User: The target is a DUF4241 domain-containing protein from Streptomycetaceae.

Target sequence: MQGCAMAWVGNARLMAGPEEAGFLESVFVPGARLGVRADDPLTFVEVVEVEEVTTIRVPSGRLIVDSPWSEDHGREIVARIPPGTYRVEAAWTEAPYEHGGEYFDGRECAATRLRVSDDPVVVWEAGVGVNDDIGDADVAAAGFHSDSDATGAIADAEAWEALTAPFHHFRRATASWGATPAPDRDTVSLCDGWFEKSSNEGFKADLIAFDVPEGGAPVWIGRTRIGTVASIIVPGQMATTPLA

Starting minibinder: SLLNKIKNAYRKYPDDDEKMFKAIKSLLKDFGLTAEEIEKFVKDKFRSPVLLKLREILLKVAESM

Here is the predicted structure of the unmutated complex.
Amino acid sequence: MQGCAMAWVGNARLMAGPEEAGFLESVFVPGARLGVRADDPLTFVEVVEVEEVTTIRVPSGRLIVDSPWSEDHGREIVARIPPGTYRVEAAWTEAPYEHGGEYFDGRECAATRLRVSDDPVVVWEAGVGVNDDIGDADVAAAGFHSDSDATGAIADAEAWEALTAPFHHFRRATASWGATPAPDRDTVSLCDGWFEKSSNEGFKADLIAFDVPEGGAPVWIGRTRIGTVASIIVPGQMATTPLA
Amino acid sequence: SLLNKIKNAYRKYPDDDEKMFKAIKSLLKDFGLTAEEIEKFVKDKFRSPVLLKLREILLKVAESM
């Protein structure tokens, strides 16, 4: 029996498989081809730009990655980062199409990245949740659930409730036909509505919200050679199909 | 997806609401959506205050059908 060689070490660590690692290695590389359009196998889905969307403050160094619409306490991940302010980047893809005689570049966000450091990533692992059952690796690797909203967010775990309150307030305010909700000054549209930022000055923390696949998304942690977190990546909604 | 195509139309015509409206209406008709289905789509998918302009356009499209 090889039990010692197969033992989990401290926190459960679930490494990305070859397909996931390939995606994570290429999605933030301009010029990379991630696949073909699901509805047109002759059109590549190509990374055209990596854009710094904003920065977010994470004063506790603890992170939740979950839907901002969820009324739960949020899915806190085991990974920790130093308290600080970090860049959020979008990987933009294009996959051109025509509709109604008009050309569209088919621009989409293939992934959102929290840049913790610029050090090279040598390992990709699943962002295991603190309440995940370590014995159920498939559930841990699945990440967080995103209802029909297809929305994910990253924020400081201690500030999560305060940072998501504007989303819950908006939902309640728009449920009443004819009501005029007050604008939430802590919520800012970025990148033509592809991203949304919530801020709370009591915590000195920020939340960034973005598109994810309907139903949920994995959370990937990129670690350096010495084991520190360099990158946190959440895949976006992207319809690609391999060539037959 | 339909949502991403709607966002592409919204972004393509930032200063021409009439062109944006026509493009989005064409997309929704080609997907076969009824006015009732568009209203449900708006209720389910557009819960952010930063998307109010797009939400308003989608409801106007439903009204025009």

Model: All structures and outcomes here come from computed predictions, not measurements.

User: How do leucine in place of the binder's Asn8 and serine in place of Leu27 alter the interaction?

Model: The predicted interaction is greatly diminished. Asn8, in helix 1, hydrogen-bonds to the backbone of target Gly106 and Arg107, while Leu27, in helix 2, rests against target His99. The mutant cannot be placed reliably on the target, and the two effects cannot be separated.

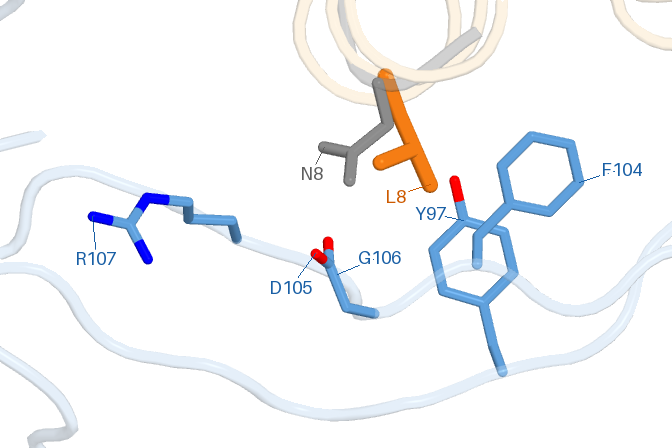
Leucine in place of Asn8, overlaid on the starting pose near target Gly106 and Arg107, with the old side chain gray, the new orange and target residues blue. Throughout, dashed lines are the polar contacts of just the one model drawn; the description keeps to bonds found in a majority of the models.

User: Does arginine in place of Asn8, alone, enhance affinity over the parent sequence?

Model: No, predicted affinity falls sharply, again with no dependable pose. Both replacements suggest that the target backbone here needs a small amide partner.

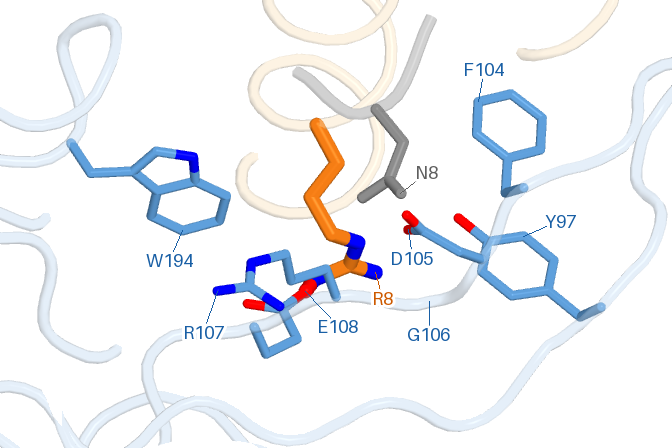
Arginine in place of Asn8, near target Gly106 and Arg107.

User: Do methionine in place of Ser48 and glycine in place of Val50 reduce affinity?

Model: No, predicted affinity increases, and this design becomes the parent sequence. In the loop after helix 3, Ser48's hydrogen bond to target Glu196 gives way to methionine packing against Glu196 and Ala209. Position 50 leaves target Ser189 and bonds to Glu196 through its backbone. The loop may fit more closely, though either mutation could be responsible.

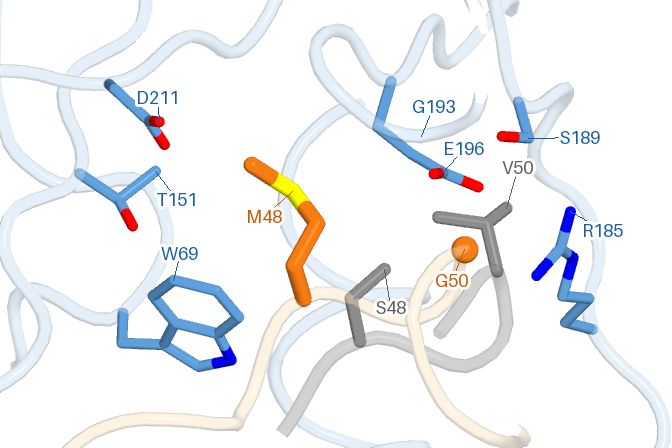
Methionine in place of Ser48 and glycine in place of Val50, near target Ser189 and Glu196.

User: Is phenylalanine in place of Tyr13 likely to strengthen binding?

Model: No, it is predicted to be neutral, so tyrosine stays. Without its hydroxyl, this loop residue lies against target Glu102 instead of hydrogen-bonding to it, suggesting that the bond is dispensable.

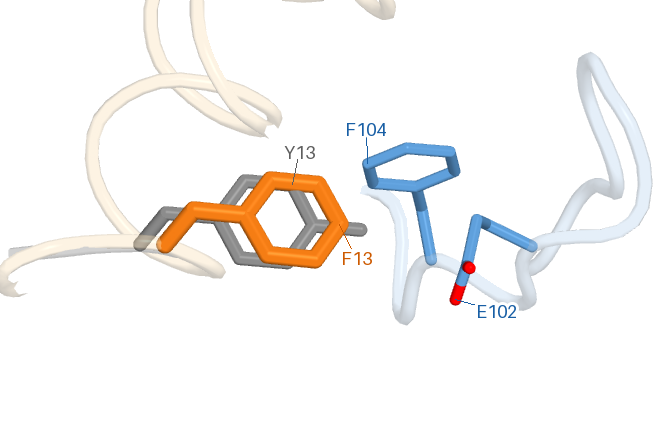
Phenylalanine in place of Tyr13, near target Glu102 and Phe104.

User: Does aspartate in place of Gly50 compromise binding?

Model: Yes, modelled binding suffers. Aspartate hydrogen-bonds to target Ser189, but the backbone bond to Glu196 disappears, as do the binder's neighboring contacts with target Ala209 and Gly193. Added bulk, or a negative charge near Glu196, may displace the loop.

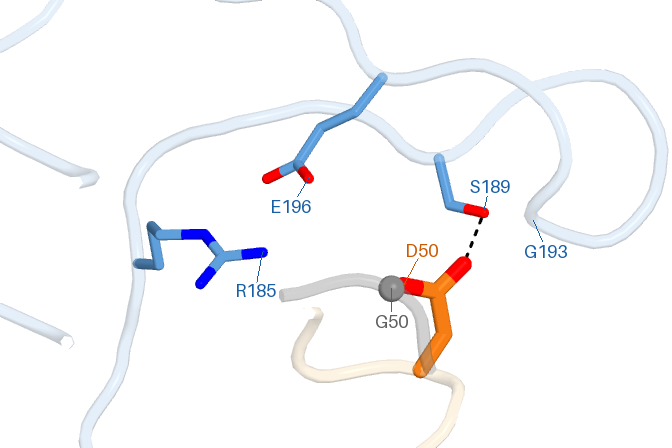
Aspartate in place of Gly50, near target Ser189 and Glu196.

User: Is binding lower or higher with tyrosine in place of Gly50 and alanine in place of Leu51?

Model: It is predicted to be lower. Tyrosine reaches target Gly193 but forfeits the backbone bond to Glu196, while alanine loses leucine's contact with Gly193. This fits a preference for glycine at 50, although shortening Leu51 may also matter.

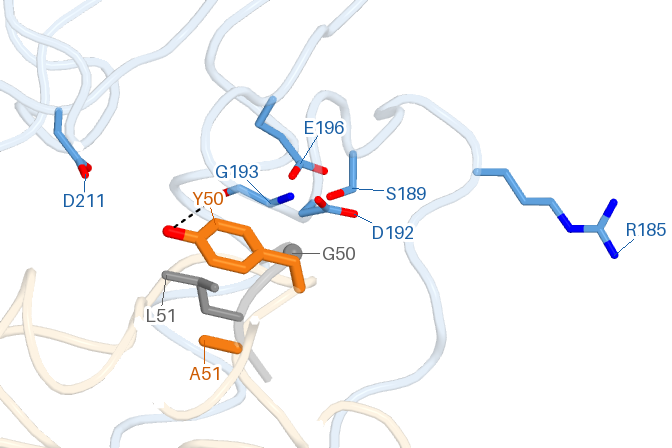
Tyrosine in place of Gly50 and alanine in place of Leu51, near target Gly193 and Glu196.

User: How do asparagine in place of Tyr10 and aspartate in place of Gly50 alter the interaction?

Model: The computed interaction is greatly diminished. Aspartate again exchanges target Glu196 for Ser189, but the drop exceeds that of aspartate alone, implicating position 10. Tyr10 only grazes target Asp192 and asparagine has no lasting contact, so the interface explains little. Perhaps tyrosine supports helix 1 within the binder's fold.

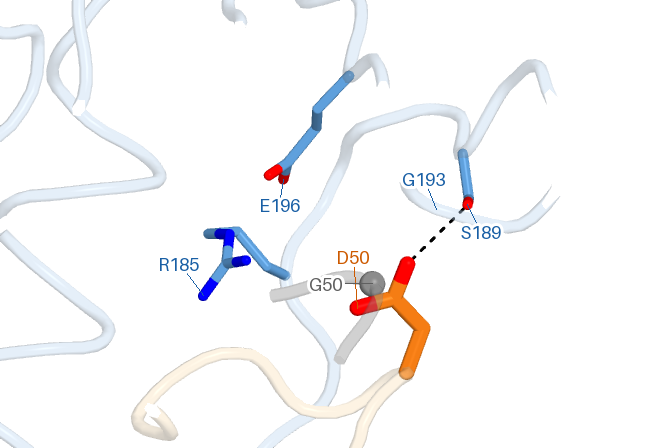
Aspartate in place of Gly50, near target Ser189, Gly193 and Glu196.

User: Does asparagine in place of Arg47 enhance affinity over the parent sequence?

Model: Yes, predicted affinity is enhanced, and the mutation is carried forward. Both residues sit against target Trp69 and Arg171, but asparagine removes a positive charge beside Arg171, probably relieving repulsion on this loop. Binder Asp44 also gains contact with target Ser148.

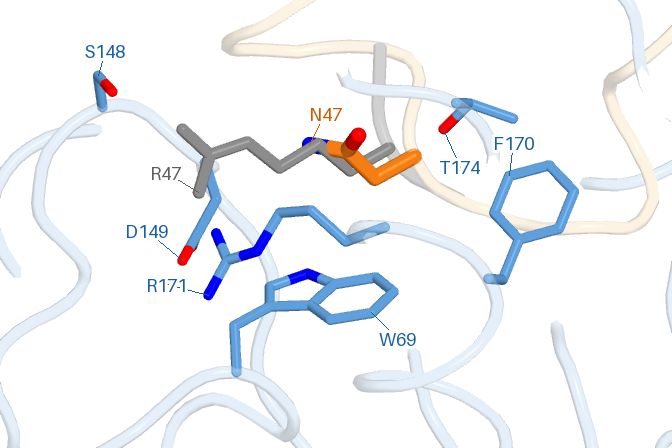
Asparagine in place of Arg47, near target Trp69 and Arg171.

User: Does aspartate in place of Ser1 reduce affinity?

Model: No, predicted affinity seems steady, and serine stays. Serine only skims target Glu108 and Gln237, and aspartate skims Gln237 and Ala239, so the binder's tip probably contributes little.

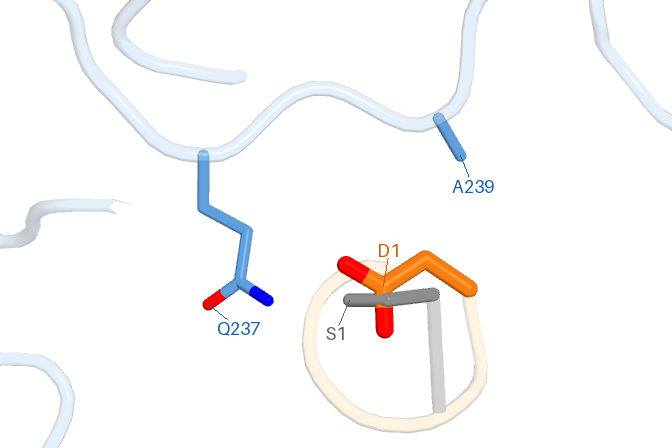
Aspartate in place of Ser1, near target Gln237 and Ala239.

User: Is proline in place of Arg55 likely to strengthen binding?

Model: No, it is expected to weaken binding severely. A hydrogen bond to the backbone of target Thr174 gives way to packing against Trp177, and binder Arg11 loses its salt bridge to target Asp105. Proline lacks a backbone amide hydrogen and may also distort helix 4.

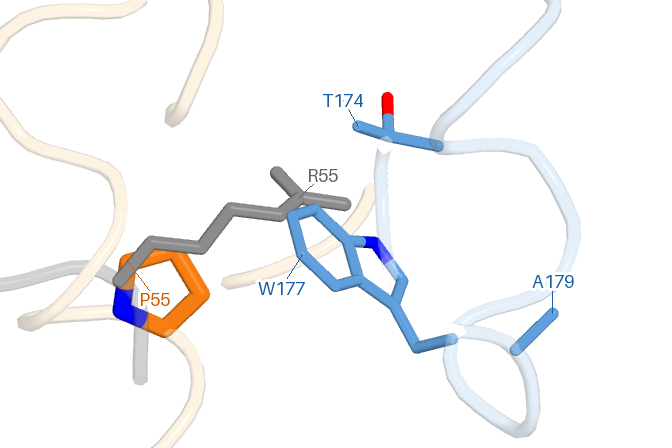
Proline in place of Arg55, near target Thr174 and Trp177.

User: Do serine in place of Met48 and leucine in place of Pro49 compromise binding?

Model: Yes, predicted binding weakens. Methionine nestles against target Phe195, Glu196 and Ala209, whereas serine hardly reaches the surface. Leucine touches target Val188 and makes a backbone bond to Glu196, but loses proline's contacts with target Phe167 and Phe170. Lost hydrophobic packing at either position could explain it.

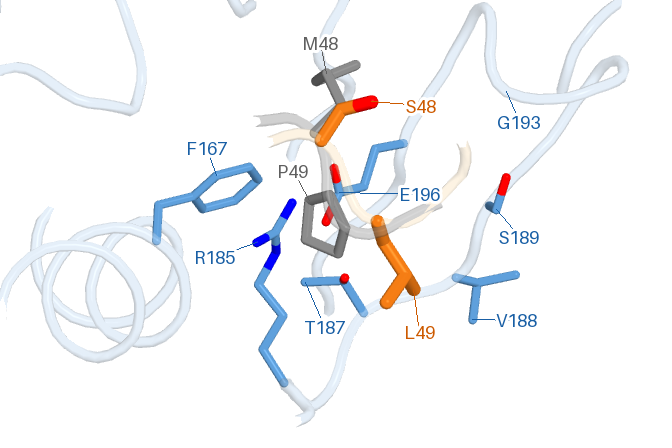
Serine in place of Met48 and leucine in place of Pro49, near target Phe167, Val188 and Glu196.

User: Is binding lower or higher with arginine in place of Lys45 and glycine in place of Arg55?

Model: Lower, by prediction. In helix 3, arginine keeps the salt bridge to target Glu214 but trades a bond to Ser148's backbone for contact with Ala150. Glycine loses the bond to target Thr174 and may loosen helix 4. Neither mutation can be blamed alone.

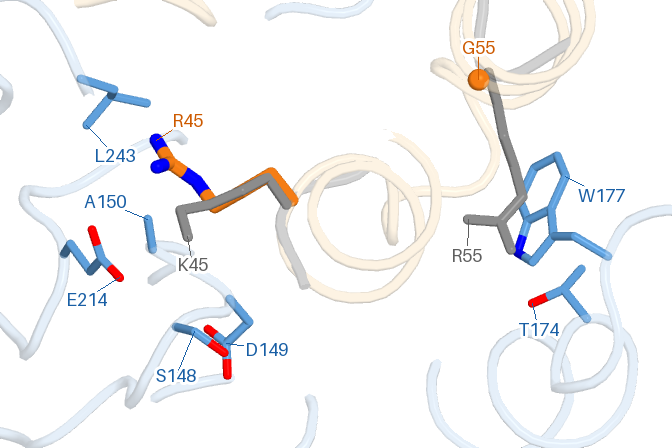
Arginine in place of Lys45 and glycine in place of Arg55, near target Ser148, Thr174 and Glu214.

User: How does tyrosine in place of Lys5 alter the interaction?

Model: The modelled interaction is essentially unaltered, so lysine stays. Both helix 1 residues lean on target Tyr97. Lysine pairs with target Asp39 but sits near positive Arg37, whereas tyrosine hydrogen-bonds to Arg37. The gains and losses plausibly cancel.

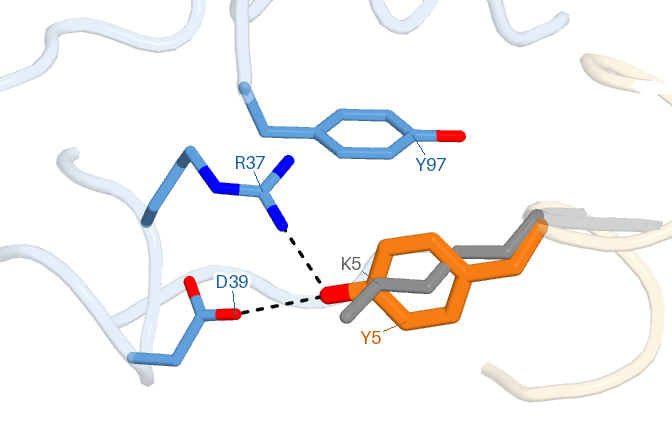
Tyrosine in place of Lys5, near target Arg37, Asp39 and Tyr97.

User: Does glutamate in place of Lys43 enhance affinity?

Model: No, predicted affinity is comparable, and the parent sequence stands. Neither residue holds a consistent target contact from helix 3 in this comparison, which may be why reversing the charge is tolerated.

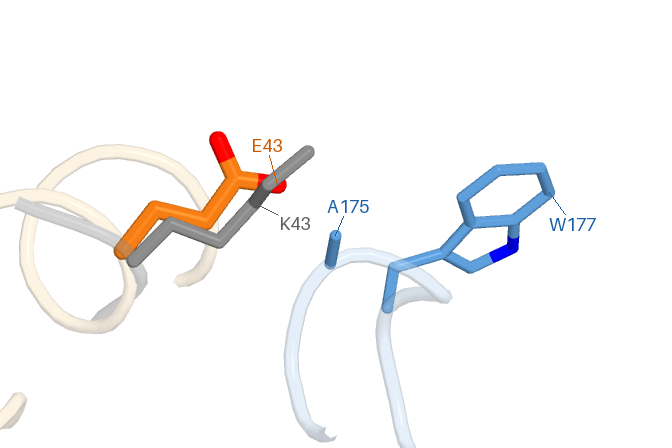
Glutamate in place of Lys43, near target Ala175 and Trp177.

User: Do leucine in place of Ala23 and isoleucine in place of Leu59 reduce affinity?

Model: No, computed affinity increases, and both join the parent sequence. In helix 2, alanine only brushes target His99, while leucine packs against Phe104. In helix 4, isoleucine keeps the contacts with target Trp177 and Gly178. Binder Lys19 gains a salt bridge to target Glu102, while binder Lys5 loses its own to Asp39. The new hydrophobic contact is a plausible cause, but is not tested separately.

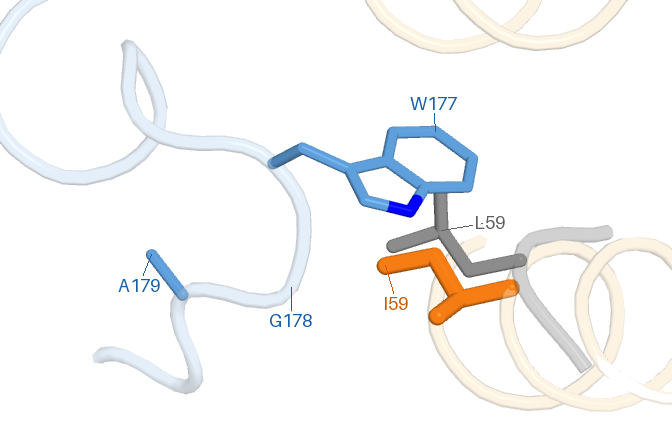
Isoleucine in place of Leu59, near target Trp177 and Gly178.

User: Are proline in place of Asn47 and leucine in place of Ile59 likely to strengthen binding?

Model: No, predicted binding is far weaker. Proline still touches target Trp69, but binder Met48 shifts off target Phe167 and Glu196. Leucine keeps target Trp177 and loses Gly178. Since earlier parents tolerate Leu59, a loop constrained by proline is the likelier cause, though unproven.

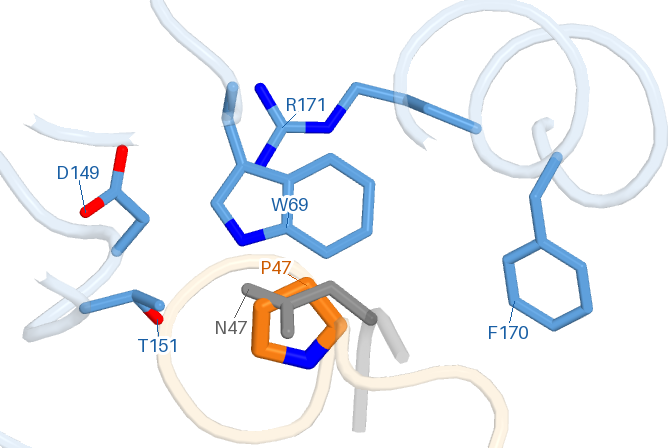
Proline in place of Asn47, near target Trp69 and Arg171.

User: Which design is best overall?

Model: The one carrying Leu23, Asn47, Met48, Gly50 and Ile59. It is predicted to bind far better than the start, with a confidently modelled interface.

Final sequence: SLLNKIKNAYRKYPDDDEKMFKLIKSLLKDFGLTAEEIEKFVKDKFNMPGLLKLREILIKVAESM

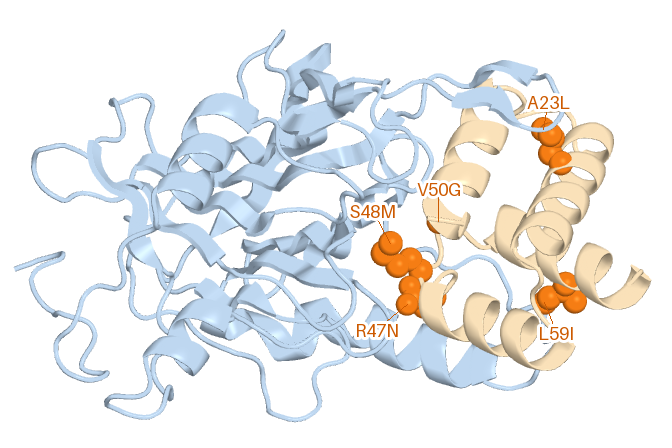
The final complex, with the target pale blue, the binder pale orange and side chains that differ from the start as orange spheres.

User: What does this target want from a binder?

Model: The predictions favor a small amide at binder position 8, facing the backbone of target Gly106 and Arg107. In the binder's loop, they favor neutral asparagine at 47, methionine and proline at 48 and 49 against the target's phenylalanines, and glycine at 50 bonding to target Glu196. Hydrophobic residues at 23 and 59 cover target Phe104 and Trp177, though the evidence for these, as for 48 and 49, comes from paired mutations. Binder Lys7, Lys12 and Lys45 meet target acids, but none is tested alone.

The predictions also favor keeping binder Tyr10 and Arg55, while positions 1, 5, 13 and 43 tolerate the changes tried. They argue against larger side chains at 8, aspartate or bulk at 50, positive charge beside target Arg171, and proline at 55 or, probably, 47.